Editing a minibinder against a Natranaerobius acetyltransferase

The target was the GCN5-related N-acetyltransferase from Natranaerobius.

Target sequence: MGADMNIEIKTFDELTLQELYAVIKARIQVFVVEQNCPYMECDDLDQMAYHCFIQSSGNVVAYARVIPPGYKFQEASMGRLLTIERVRGTGLGLELMEQVMSFMCRQKNWQEIRIEAQKYLESFYKKFHFRTVSDTFILDGIEHIEMLYQKG

Starting binder sequence: ETPAEALQRALDELVEDFAFGPPLEGAQELIDEIAALIEDPDSITVAEVRQRFEDFMAEQRARRRR

Co-folded model of the target and the binder:
Amino acid sequence: MGADMNIEIKTFDELTLQELYAVIKARIQVFVVEQNCPYMECDDLDQMAYHCFIQSSGNVVAYARVIPPGYKFQEASMGRLLTIERVRGTGLGLELMEQVMSFMCRQKNWQEIRIEAQKYLESFYKKFHFRTVSDTFILDGIEHIEMLYQKG
Amino acid sequence: ETPAEALQRALDELVEDFAFGPPLEGAQELIDEIAALIEDPDSITVAEVRQRFEDFMAEQRARRRR
């Protein structure tokens, strides 16, 4: 499985039109359709982001968005973490997450990463060495926390 | 692997599934309930942990179609 995994990490400008469509399609499928939550999925951060994804047969099946330092927060950030439903539980998302962390921390050598996480995912992100740095707040009806990763 | 370790691994797998899916109301309550149950490994089986997750997801899908 690992040898056939084609993880792509591309800036907005490096995406082909077909890749951009596939990325947005996957995000809408998960965060609008599956979540059943109408909101503006395109928040104008895509243009300065790295898009990290795995494709199968022309469809994005796993994805994360990486935002460099200075755009959303002073620190780097990530979000939009997903797999499509049919590949959940297969380990594919975790493999993407590991590569995304390596990209940010080793390849880019960014010192800090800040995220807004659902509170119920606190234990998941702690396994990647994030720590909680805020009180709980509500975003779209769901409890969230801010978490920080510090390199070193 | 002890029964307690198997239960914790099952819970960790559910949380991982939530991490790669959409944000869902009620997920915090489900996870907290399972975490409390597995503190006593005799109170719940791995199969029951998985069934609670599947029931939750089925309920979420049904609410969206209404």
């Amino acid at each position: 499985m690992g040898a056939d995994m084609n993880i792509e990490i591309k800036t907005f400008d490096e995406l082909t039109l077909q890749e951009l469509y596939a990325v947005i399609k996957a995000r809408i499928q998960v965060f609008v359709v599956e979540q059943n939550c109408p909101y503006m999925e395109c928040d104008d951060l895509d243009q300065m982001a790295y898009h990290c994804f795995i494709q199968s047969s022309g469809n994005v099946v796993a994805y994360a968005r990486v935002i460099p330092p200075g755009y959303k927060f002073q620190e780097a950030s990530m979000g939009r973490l997903l797999t499509i439903e049919r590949v959940r539980g297969t380990g594919l998302g975790l493999e993407l997450m590991e590569q995304v962390m390596s990209f940010m921390c080793r390849q880019k050598n960014w010192q800090e990463i800040r995220i807004e996480a659902q509170k119920y995912l606190e234990s998941f992100y702690k396994k990647f060495h994030f720590r909680t740095v805020s009180d709980t707040f509500i975003l779209d009806g769901i409890e969230h926390i801010e978490m920080l990763y510090q390199k070193g | 692997e002890t029964p307690a370790e198997a239960l914790q691994r099952a819970l960790d797998e559910l949380v991982e599934d939530f991490a790669f899916g959409p944000p869902l109301e009620g997920a915090q309550e489900l996870i907290d309930e399972i975490a409390a149950l597995i503190e006593d490994p005799d109170s719940i089986t791995v199969a029951e942990v998985r069934q609670r997750f599947e029931d939750f997801m089925a309920e979420q899908r049904a609410r969206r179609r209404r």

All structures and binding changes described here were computed predictions, not experimental observations.

1. The first variant carried two binder edits, p.Val15Leu and p.Ile31Val. Val15, in the first helix, had packed against the target's Leu121, and Ile31, in the second, against the target's Tyr120. The modelled interaction got stronger, and this became the baseline. Leu15 grazed the target's Tyr120, Leu121, Ser123 and Phe124, Val31 kept the tyrosine contact, and the binder's Arg64 gained a salt bridge to the target's Glu34. The reshaped hydrophobic pair may have fitted better, though neither edit was tested alone.

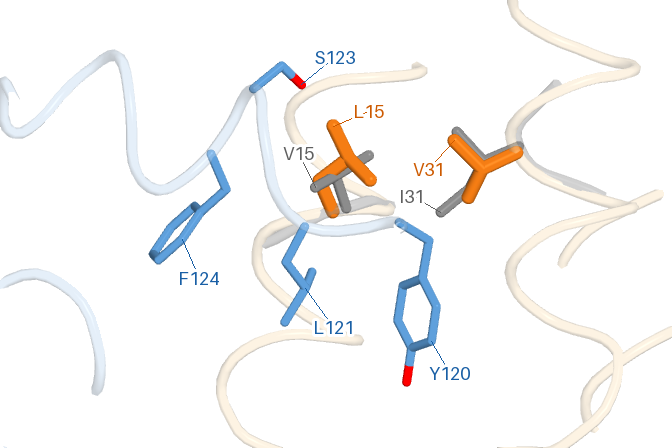
Edits p.Val15Leu and p.Ile31Val near the target's Tyr120, Leu121, Ser123 and Phe124, with old side chains gray, new ones orange and target residues blue. The close-ups each come from a single predicted structure, whose polar contacts are dashed; the discussion ignores those that don't recur across predictions.

2. Next came p.Gln8Arg in the first helix and p.Ala35Glu in the second, where neither original residue had touched the target consistently. Predicted binding stayed about level, so the baseline stood. The new side chains also made no lasting contact, which probably explained why their charges mattered so little.

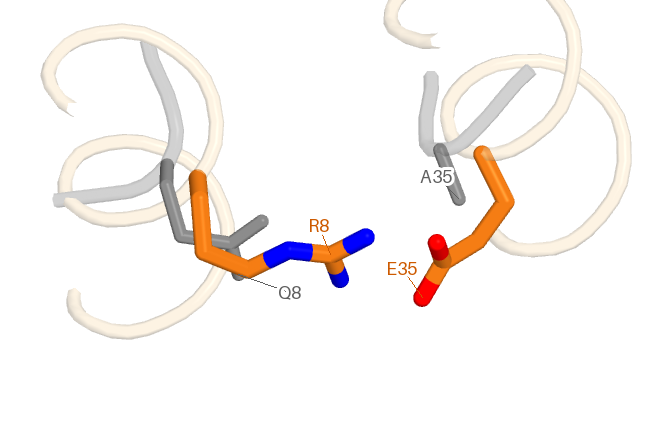
Edits p.Ala35Glu and p.Gln8Arg, with no target residue near enough to draw.

3. This variant combined p.Asp17Glu, p.Phe20Leu and p.Leu24His. The binder's Asp17 had touched the target's Arg88 and hydrogen-bonded to its Gly89 backbone. Phe20, ending the first helix, had nestled among the target's Leu81, Leu82, Thr83, Gly93, Leu94 and Phe124, with its backbone bonded to Thr83 and Arg88. In the binder's loop, Leu24 had made a backbone hydrogen bond to the target's Tyr120. The variant ranked far lower. Leu20 retained packing only with Leu81, Thr83 and Gly93, Glu17 merely rested on Gly89, and His24 hardly reached Tyr120. Salt bridges from the binder's Arg61 to the target's Glu85, and from Arg64 to Glu34, also vanished. An underfilled pocket was one plausible cause.

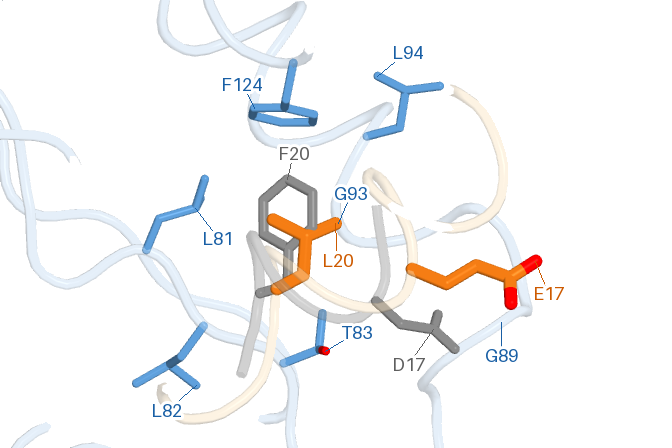
Edits p.Phe20Leu and p.Asp17Glu among the target's Leu81, Thr83, Gly89, Leu94 and Phe124.

4. Here p.Glu16Ala joined p.Asp17Glu and p.Ala35Glu. Glu16, in the first helix, had leaned on the target's Leu94, Asp17 had engaged its Arg88 and Gly89, and Ala35 had made no regular contact. The ranking hardly moved, and the baseline remained. Ala16 packed against the target's Leu94 and Phe124, Glu17 touched Gly89 without the hydrogen bond, and Glu35 brushed Ser123. Apparently neither the charge at position 16 nor that hydrogen bond was essential.

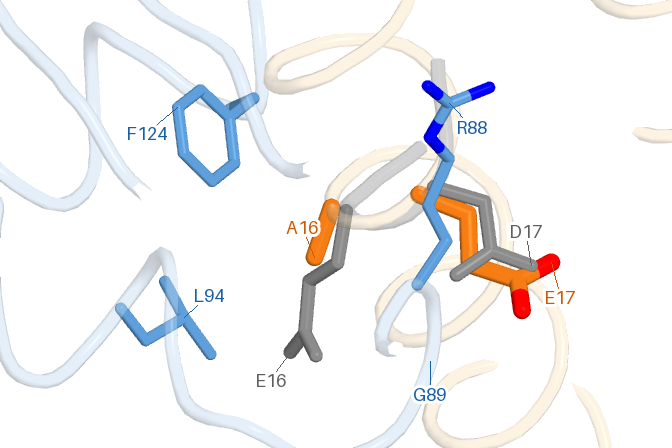
Edits p.Glu16Ala and p.Asp17Glu beside the target's Arg88, Gly89, Leu94 and Phe124.

5. The edits were p.Leu15Gln, p.Glu16Arg and p.Pro22Met. Leu15 had skimmed the patch around the target's Leu121, Glu16 had touched its Leu94, and the binder's loop residue Pro22 had sat against the target's Val30, Glu34 and Gln35. By the model, this variant was much less likely to bind. No reliable pose emerged, so its contacts were unknown. Polar glutamine beside a greasy patch, a reversed charge or a looser loop could each have contributed.

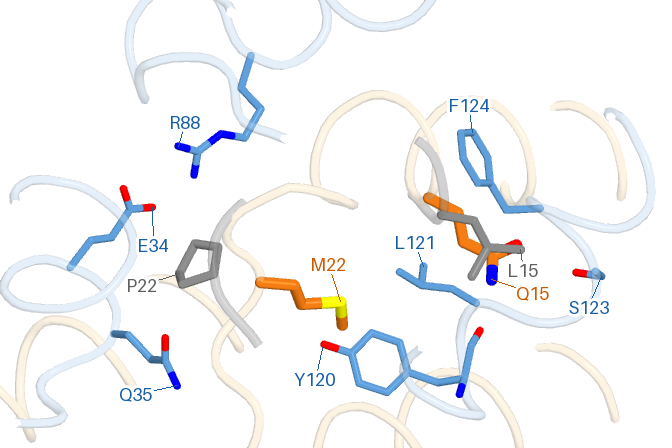
Edits p.Pro22Met and p.Leu15Gln, laid onto the baseline pose near the target's Glu34, Gln35, Tyr120 and Leu121.

6. Another variant brought together p.Glu16Gln, p.Phe20Tyr and p.Glu25Asp. Glu16 had contacted the target's Leu94, Phe20 had filled its pocket, and Glu25, in the binder's loop, had grazed the target's Asp140, Gly141 and Ile142. The combination was predicted to impair binding severely. The model could not place it with confidence. Burying a tyrosine hydroxyl in a largely nonpolar pocket may have been costly, although the other edits could not be excluded.

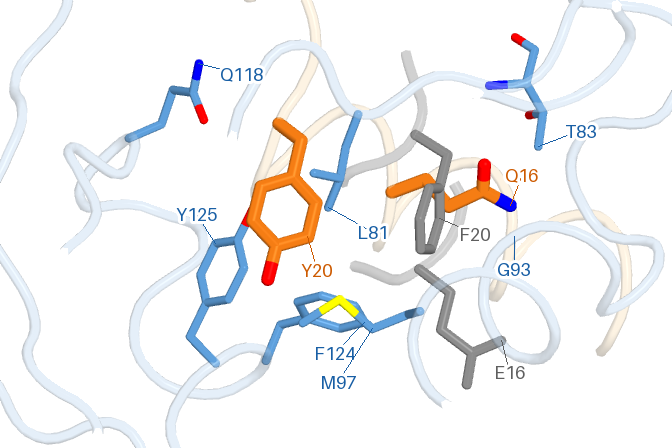
Edits p.Phe20Tyr and p.Glu16Gln, overlaid on the baseline pose near the target's Leu81, Thr83, Met97 and Phe124.

7. Three neighbours in the first helix changed through p.Glu16Leu, p.Asp17His and p.Phe18Val. They had touched the target's Leu94, its Arg88 and Gly89, and its Tyr120, respectively. The modelled interaction got weaker. Leu16 still met Leu94, but His17 and Val18 made only glancing contacts. The binder's Val31 left Tyr120, and the Phe20 backbone traded its hydrogen bond to Arg88 for an extra one to Thr83. Valine was perhaps too short to support the tyrosine, and it also tends to suit helices poorly.

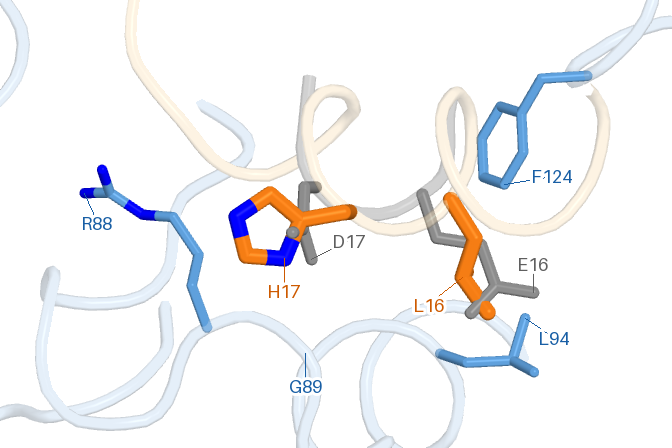
Edits p.Glu16Leu and p.Asp17His beside the target's Arg88, Gly89, Leu94 and Phe124.

8. This variant spanned the binder with p.Pro22Gly, p.Gln28Leu and p.Arg64Leu. Pro22 had rested on the target's Val30, Glu34 and Gln35. Gln28, in the second helix, had packed on the target's Lys119 and Tyr120 and hydrogen-bonded to the tyrosine's backbone. Arg64, in the binder's tail, had formed salt bridges with the target's Glu34 and Glu85. Predicted binding weakened sharply. No convincing complex emerged, possibly because glycine loosened the loop while the leucines could not replace the polar bonds.

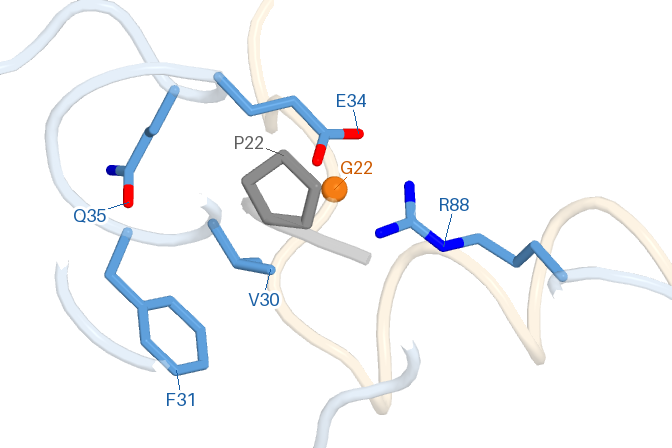
Edit p.Pro22Gly, laid onto the baseline pose beside the target's Val30, Phe31, Glu34 and Gln35.

9. The pair p.Phe18Leu and p.Gln28Glu altered residues that had both packed against the target's Tyr120, with Gln28 also bonding to its backbone and touching Lys119. The variant ranked about equal and was not carried forward. Leu18 preserved the tyrosine contact. Glu28 exchanged the hydrogen bond for a salt bridge to the target's Lys119, but lay near its negatively charged Glu143, so attraction and repulsion may have cancelled.

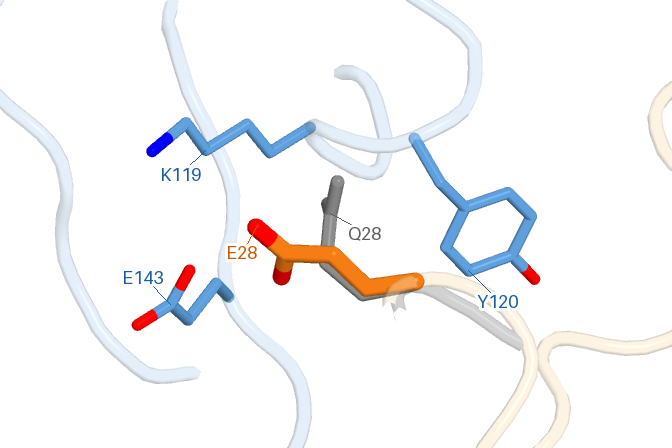
Edit p.Gln28Glu with the target's Lys119, Tyr120 and Glu143.

10. In the first helix came p.Asp12Asn, p.Glu16Arg and p.Phe18Asp. Asp12 had formed a salt bridge with the target's Lys127, while Glu16 and Phe18 had packed on its Leu94 and Tyr120. The model made binding far less likely. It offered no dependable pose to inspect. Neutralizing the lysine's partner and putting a carboxylate against an aromatic ring both seemed unfavorable, and Arg16 had also appeared in variant 5.

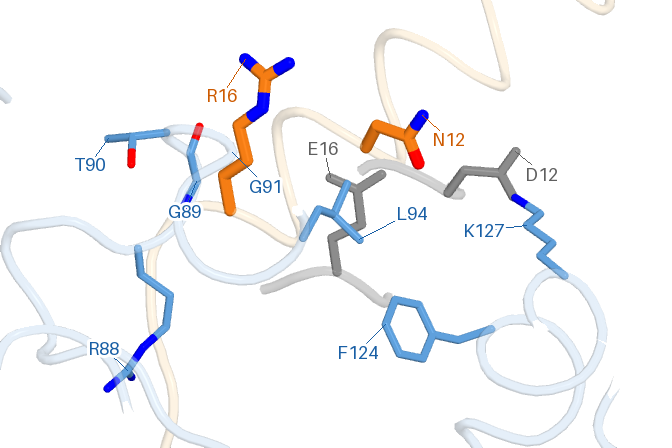
Edits p.Glu16Arg and p.Asp12Asn, overlaid on the baseline pose near the target's Arg88, Leu94, Phe124 and Lys127.

11. The next edits were p.Phe20Trp and p.Arg64Pro. Phe20 had occupied the target's pocket, and Arg64 had paired with its Glu34 and Glu85. The modelled interaction was essentially unchanged, leaving the baseline in place. Trp20 kept the backbone bond to the target's Thr83 and reached Leu96 and Met97 instead of Leu94 and Phe124. Pro64 lost the salt bridges but made a backbone hydrogen bond to the target's Asn36, which the binder's Arg65 now touched too. The pocket evidently accepted a larger aromatic ring, and the tail seemed adaptable.

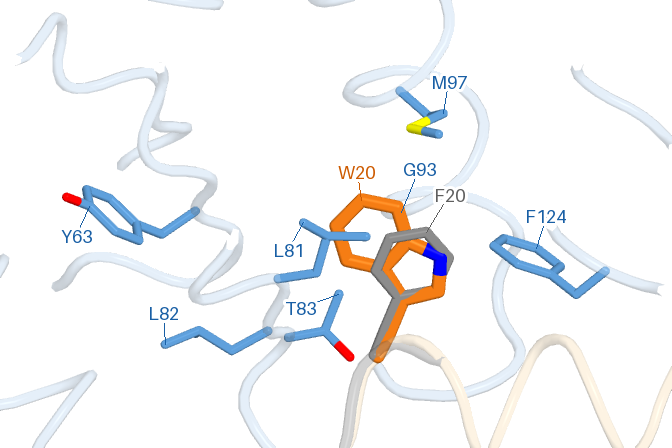
Edit p.Phe20Trp among the target's Tyr63, Leu81, Thr83, Met97 and Phe124.

12. This variant combined p.Arg9Glu, p.Asp17Glu and p.Phe18Leu, all in the first helix. Arg9 had made no consistent contact, Asp17 had engaged the target's Arg88 and Gly89, and Phe18 had packed on its Tyr120. The edits were predicted to improve binding, and all three entered the new baseline. Glu9 remained clear of the target, Glu17 touched Gly89, and Leu18 met Tyr120. These contacts did not explain the gain, though altered overall charge or a steadier helix might have helped.

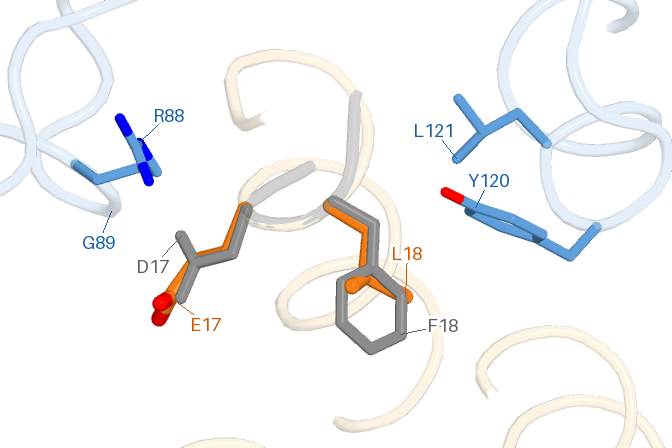
Edits p.Asp17Glu and p.Phe18Leu beside the target's Arg88, Gly89, Tyr120 and Leu121.

13. On that baseline came p.Gly21Met and p.Gln28Glu. Gly21, opening the binder's loop, had lightly touched the target's Val30, Phe31, Leu81 and Arg88, while Gln28 had engaged its Lys119 and Tyr120. The variant ranked lower. Met21 packed against Arg88, which lost its hydrogen bond to the binder's Phe20 backbone. Glu28 sat near the target's Glu143, this time without a compensating salt bridge. Both a disturbed turn and charge repulsion were plausible causes.

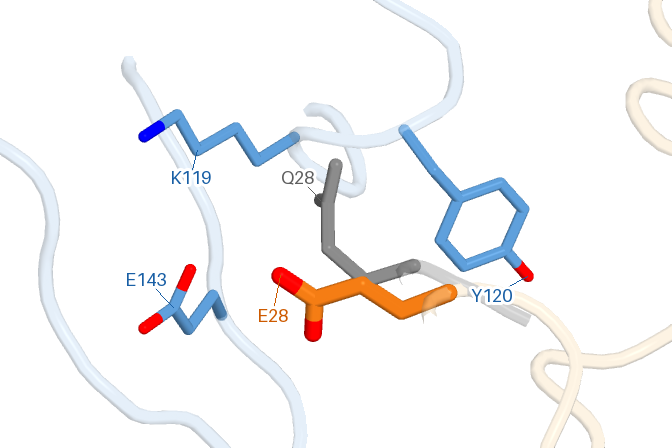
Edit p.Gln28Glu near the target's Lys119, Tyr120 and Glu143.

14. The edits p.Gly21Met and p.Gln28Glu returned alongside p.Gln8Arg. In the baseline, Gly21 had skimmed the target near Arg88, Gln28 had bonded to its Tyr120, and Gln8 had stayed clear. This set was predicted to weaken binding. Met21 again met Arg88 as the Phe20 hydrogen bond to it disappeared, and Glu28 again approached the target's Glu143. Arg8 found no partner and offered no evident rescue.

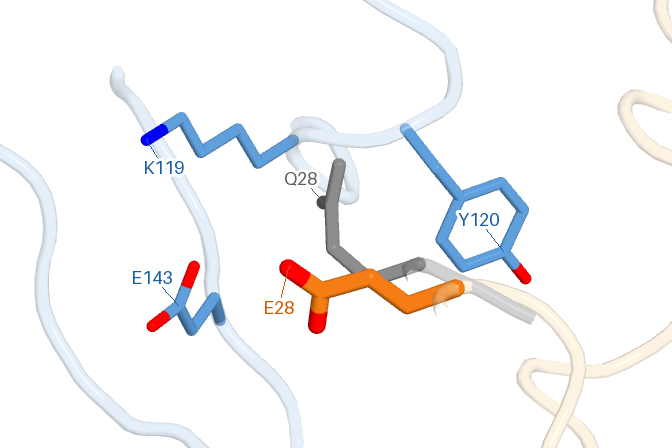
Edit p.Gln28Glu in this variant, with the target's Lys119, Tyr120 and Glu143.

15. Aromatic rings entered the first helix with p.Glu16Phe and p.Ala19Tyr. Glu16 had touched the target's Leu94, and Ala19 had packed against its Leu121 and Phe124. The modelled interaction got much weaker. No trustworthy pose was found. An alanine that already reached the target presumably left little room for tyrosine, and Phe16 may have added to the crowding.

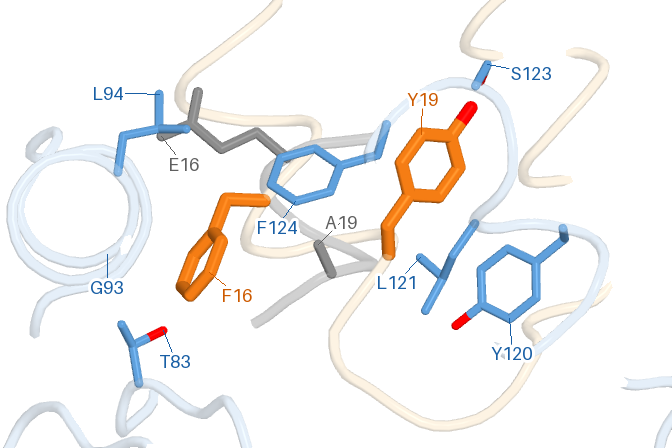
Edits p.Glu16Phe and p.Ala19Tyr near the target's Leu94, Tyr120, Leu121 and Phe124.

16. This variant paired p.Pro22Gly with p.Arg64Lys. Pro22 had packed on the target's Val30, Glu34 and Gln35, and Arg64 had bonded to its Glu34 and Glu85. Its ranking fell steeply. Gly22 made only a backbone hydrogen bond to Gln35, and Lys64 touched Glu34 without a salt bridge. The binder's Pro23 came away from the target's Phe31 and Gln35, and Phe20 from Leu94. Since variant 11 had tolerated losing Arg64, a loop deprived of proline's rigidity was the likelier cause.

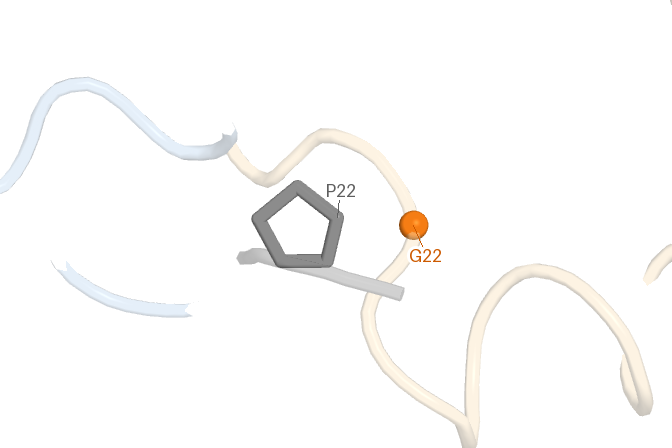
Edit p.Pro22Gly, with the old binder laid onto the new pose and no target residue near enough to draw.

17. The edits p.Asp12Tyr and p.Ala19Tyr replaced the salt-bridge partner of the target's Lys127 and the alanine against its Leu121 and Phe124. The variant was far less likely to bind, by the model. As in variant 15, which shared Tyr19, no pose was reliable. That again suggested crowding, though losing the salt bridge could also have mattered.

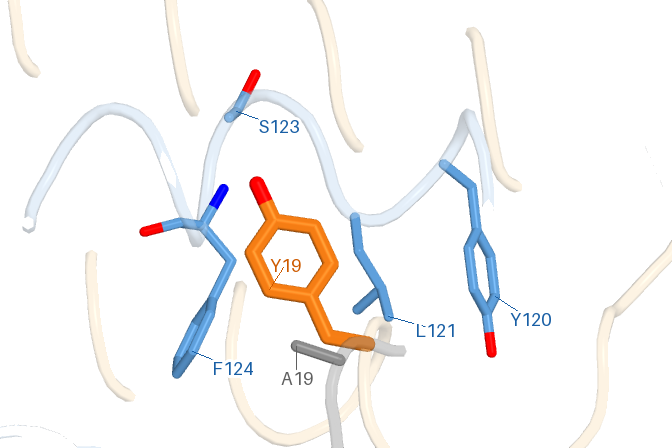
Edit p.Ala19Tyr beside the target's Tyr120, Leu121, Ser123 and Phe124.

18. This variant carried p.Phe20Ala and p.Pro22Lys. Phe20 had filled the pocket, now also touching the target's Met97, and Pro22 had rested on its Val30, Glu34 and Gln35. Predicted binding was greatly impaired. Ala20 kept its backbone bond to the target's Thr83 but packed only there and on Leu82, while Lys22 touched Phe31 and Gln35. The binder's Pro23 left Gln35, and Arg64 lost its salt bridge to Glu34. Backbone pairing apparently could not offset an emptied pocket and an altered loop.

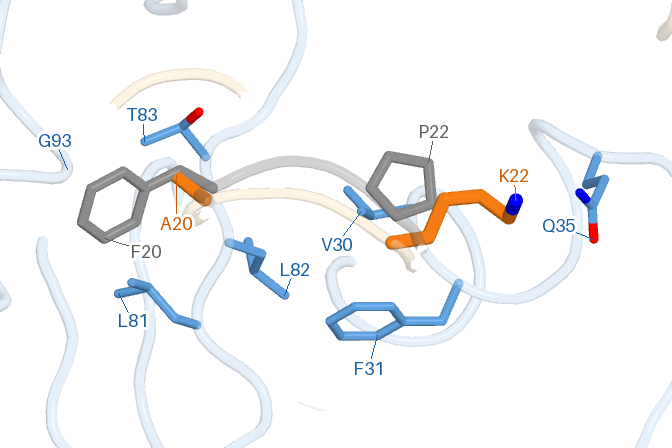
Edits p.Phe20Ala and p.Pro22Lys among the target's Val30, Phe31, Gln35, Leu81 and Thr83.

The best design overall was variant 12, carrying p.Arg9Glu, p.Val15Leu, p.Asp17Glu, p.Phe18Leu and p.Ile31Val. It ranked higher than the starting binder, and its interface was predicted with confidence.

Final binder sequence: ETPAEALQEALDELLEELAFGPPLEGAQELVDEIAALIEDPDSITVAEVRQRFEDFMAEQRARRRR

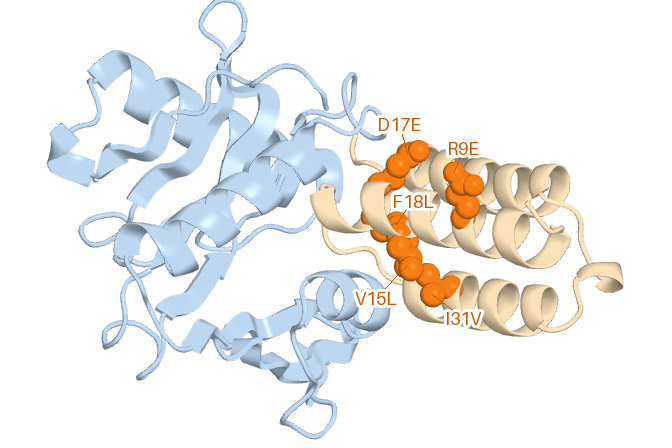
The whole final complex, with the target pale blue, the binder pale orange and side chains that differ from the start as orange spheres.

For this target, the predictions favored a large aromatic residue at binder position 20, phenylalanine or possibly tryptophan, filling the pocket around the target's Leu81 and Gly93 while its backbone paired with Thr83. They favored small Ala19 against the target's Leu121 and Phe124, then a Gly21, Pro22 and Pro23 loop along its Val30 to Gln35 stretch. The target's Tyr120 was best served by nonpolar binder residues, including Leu18 and Val31 with Leu15 nearby, and by hydrogen bonds from Gln28 and the Leu24 backbone. At the edges, the binder's Asp12 paired with the target's Lys127, and Arg61 and Arg64 with its Glu85 and Glu34, although Arg64 appeared replaceable.

The predictions disfavored variants with leucine, alanine or tyrosine at binder position 20, tyrosine at 19, methionine at 21, arginine at 16, valine or aspartate at 18, or any tested replacement of Pro22. Glutamate at 28 risked repulsion from the target's Glu143. Because every edit came with others, these preferences remained inferences about individual positions.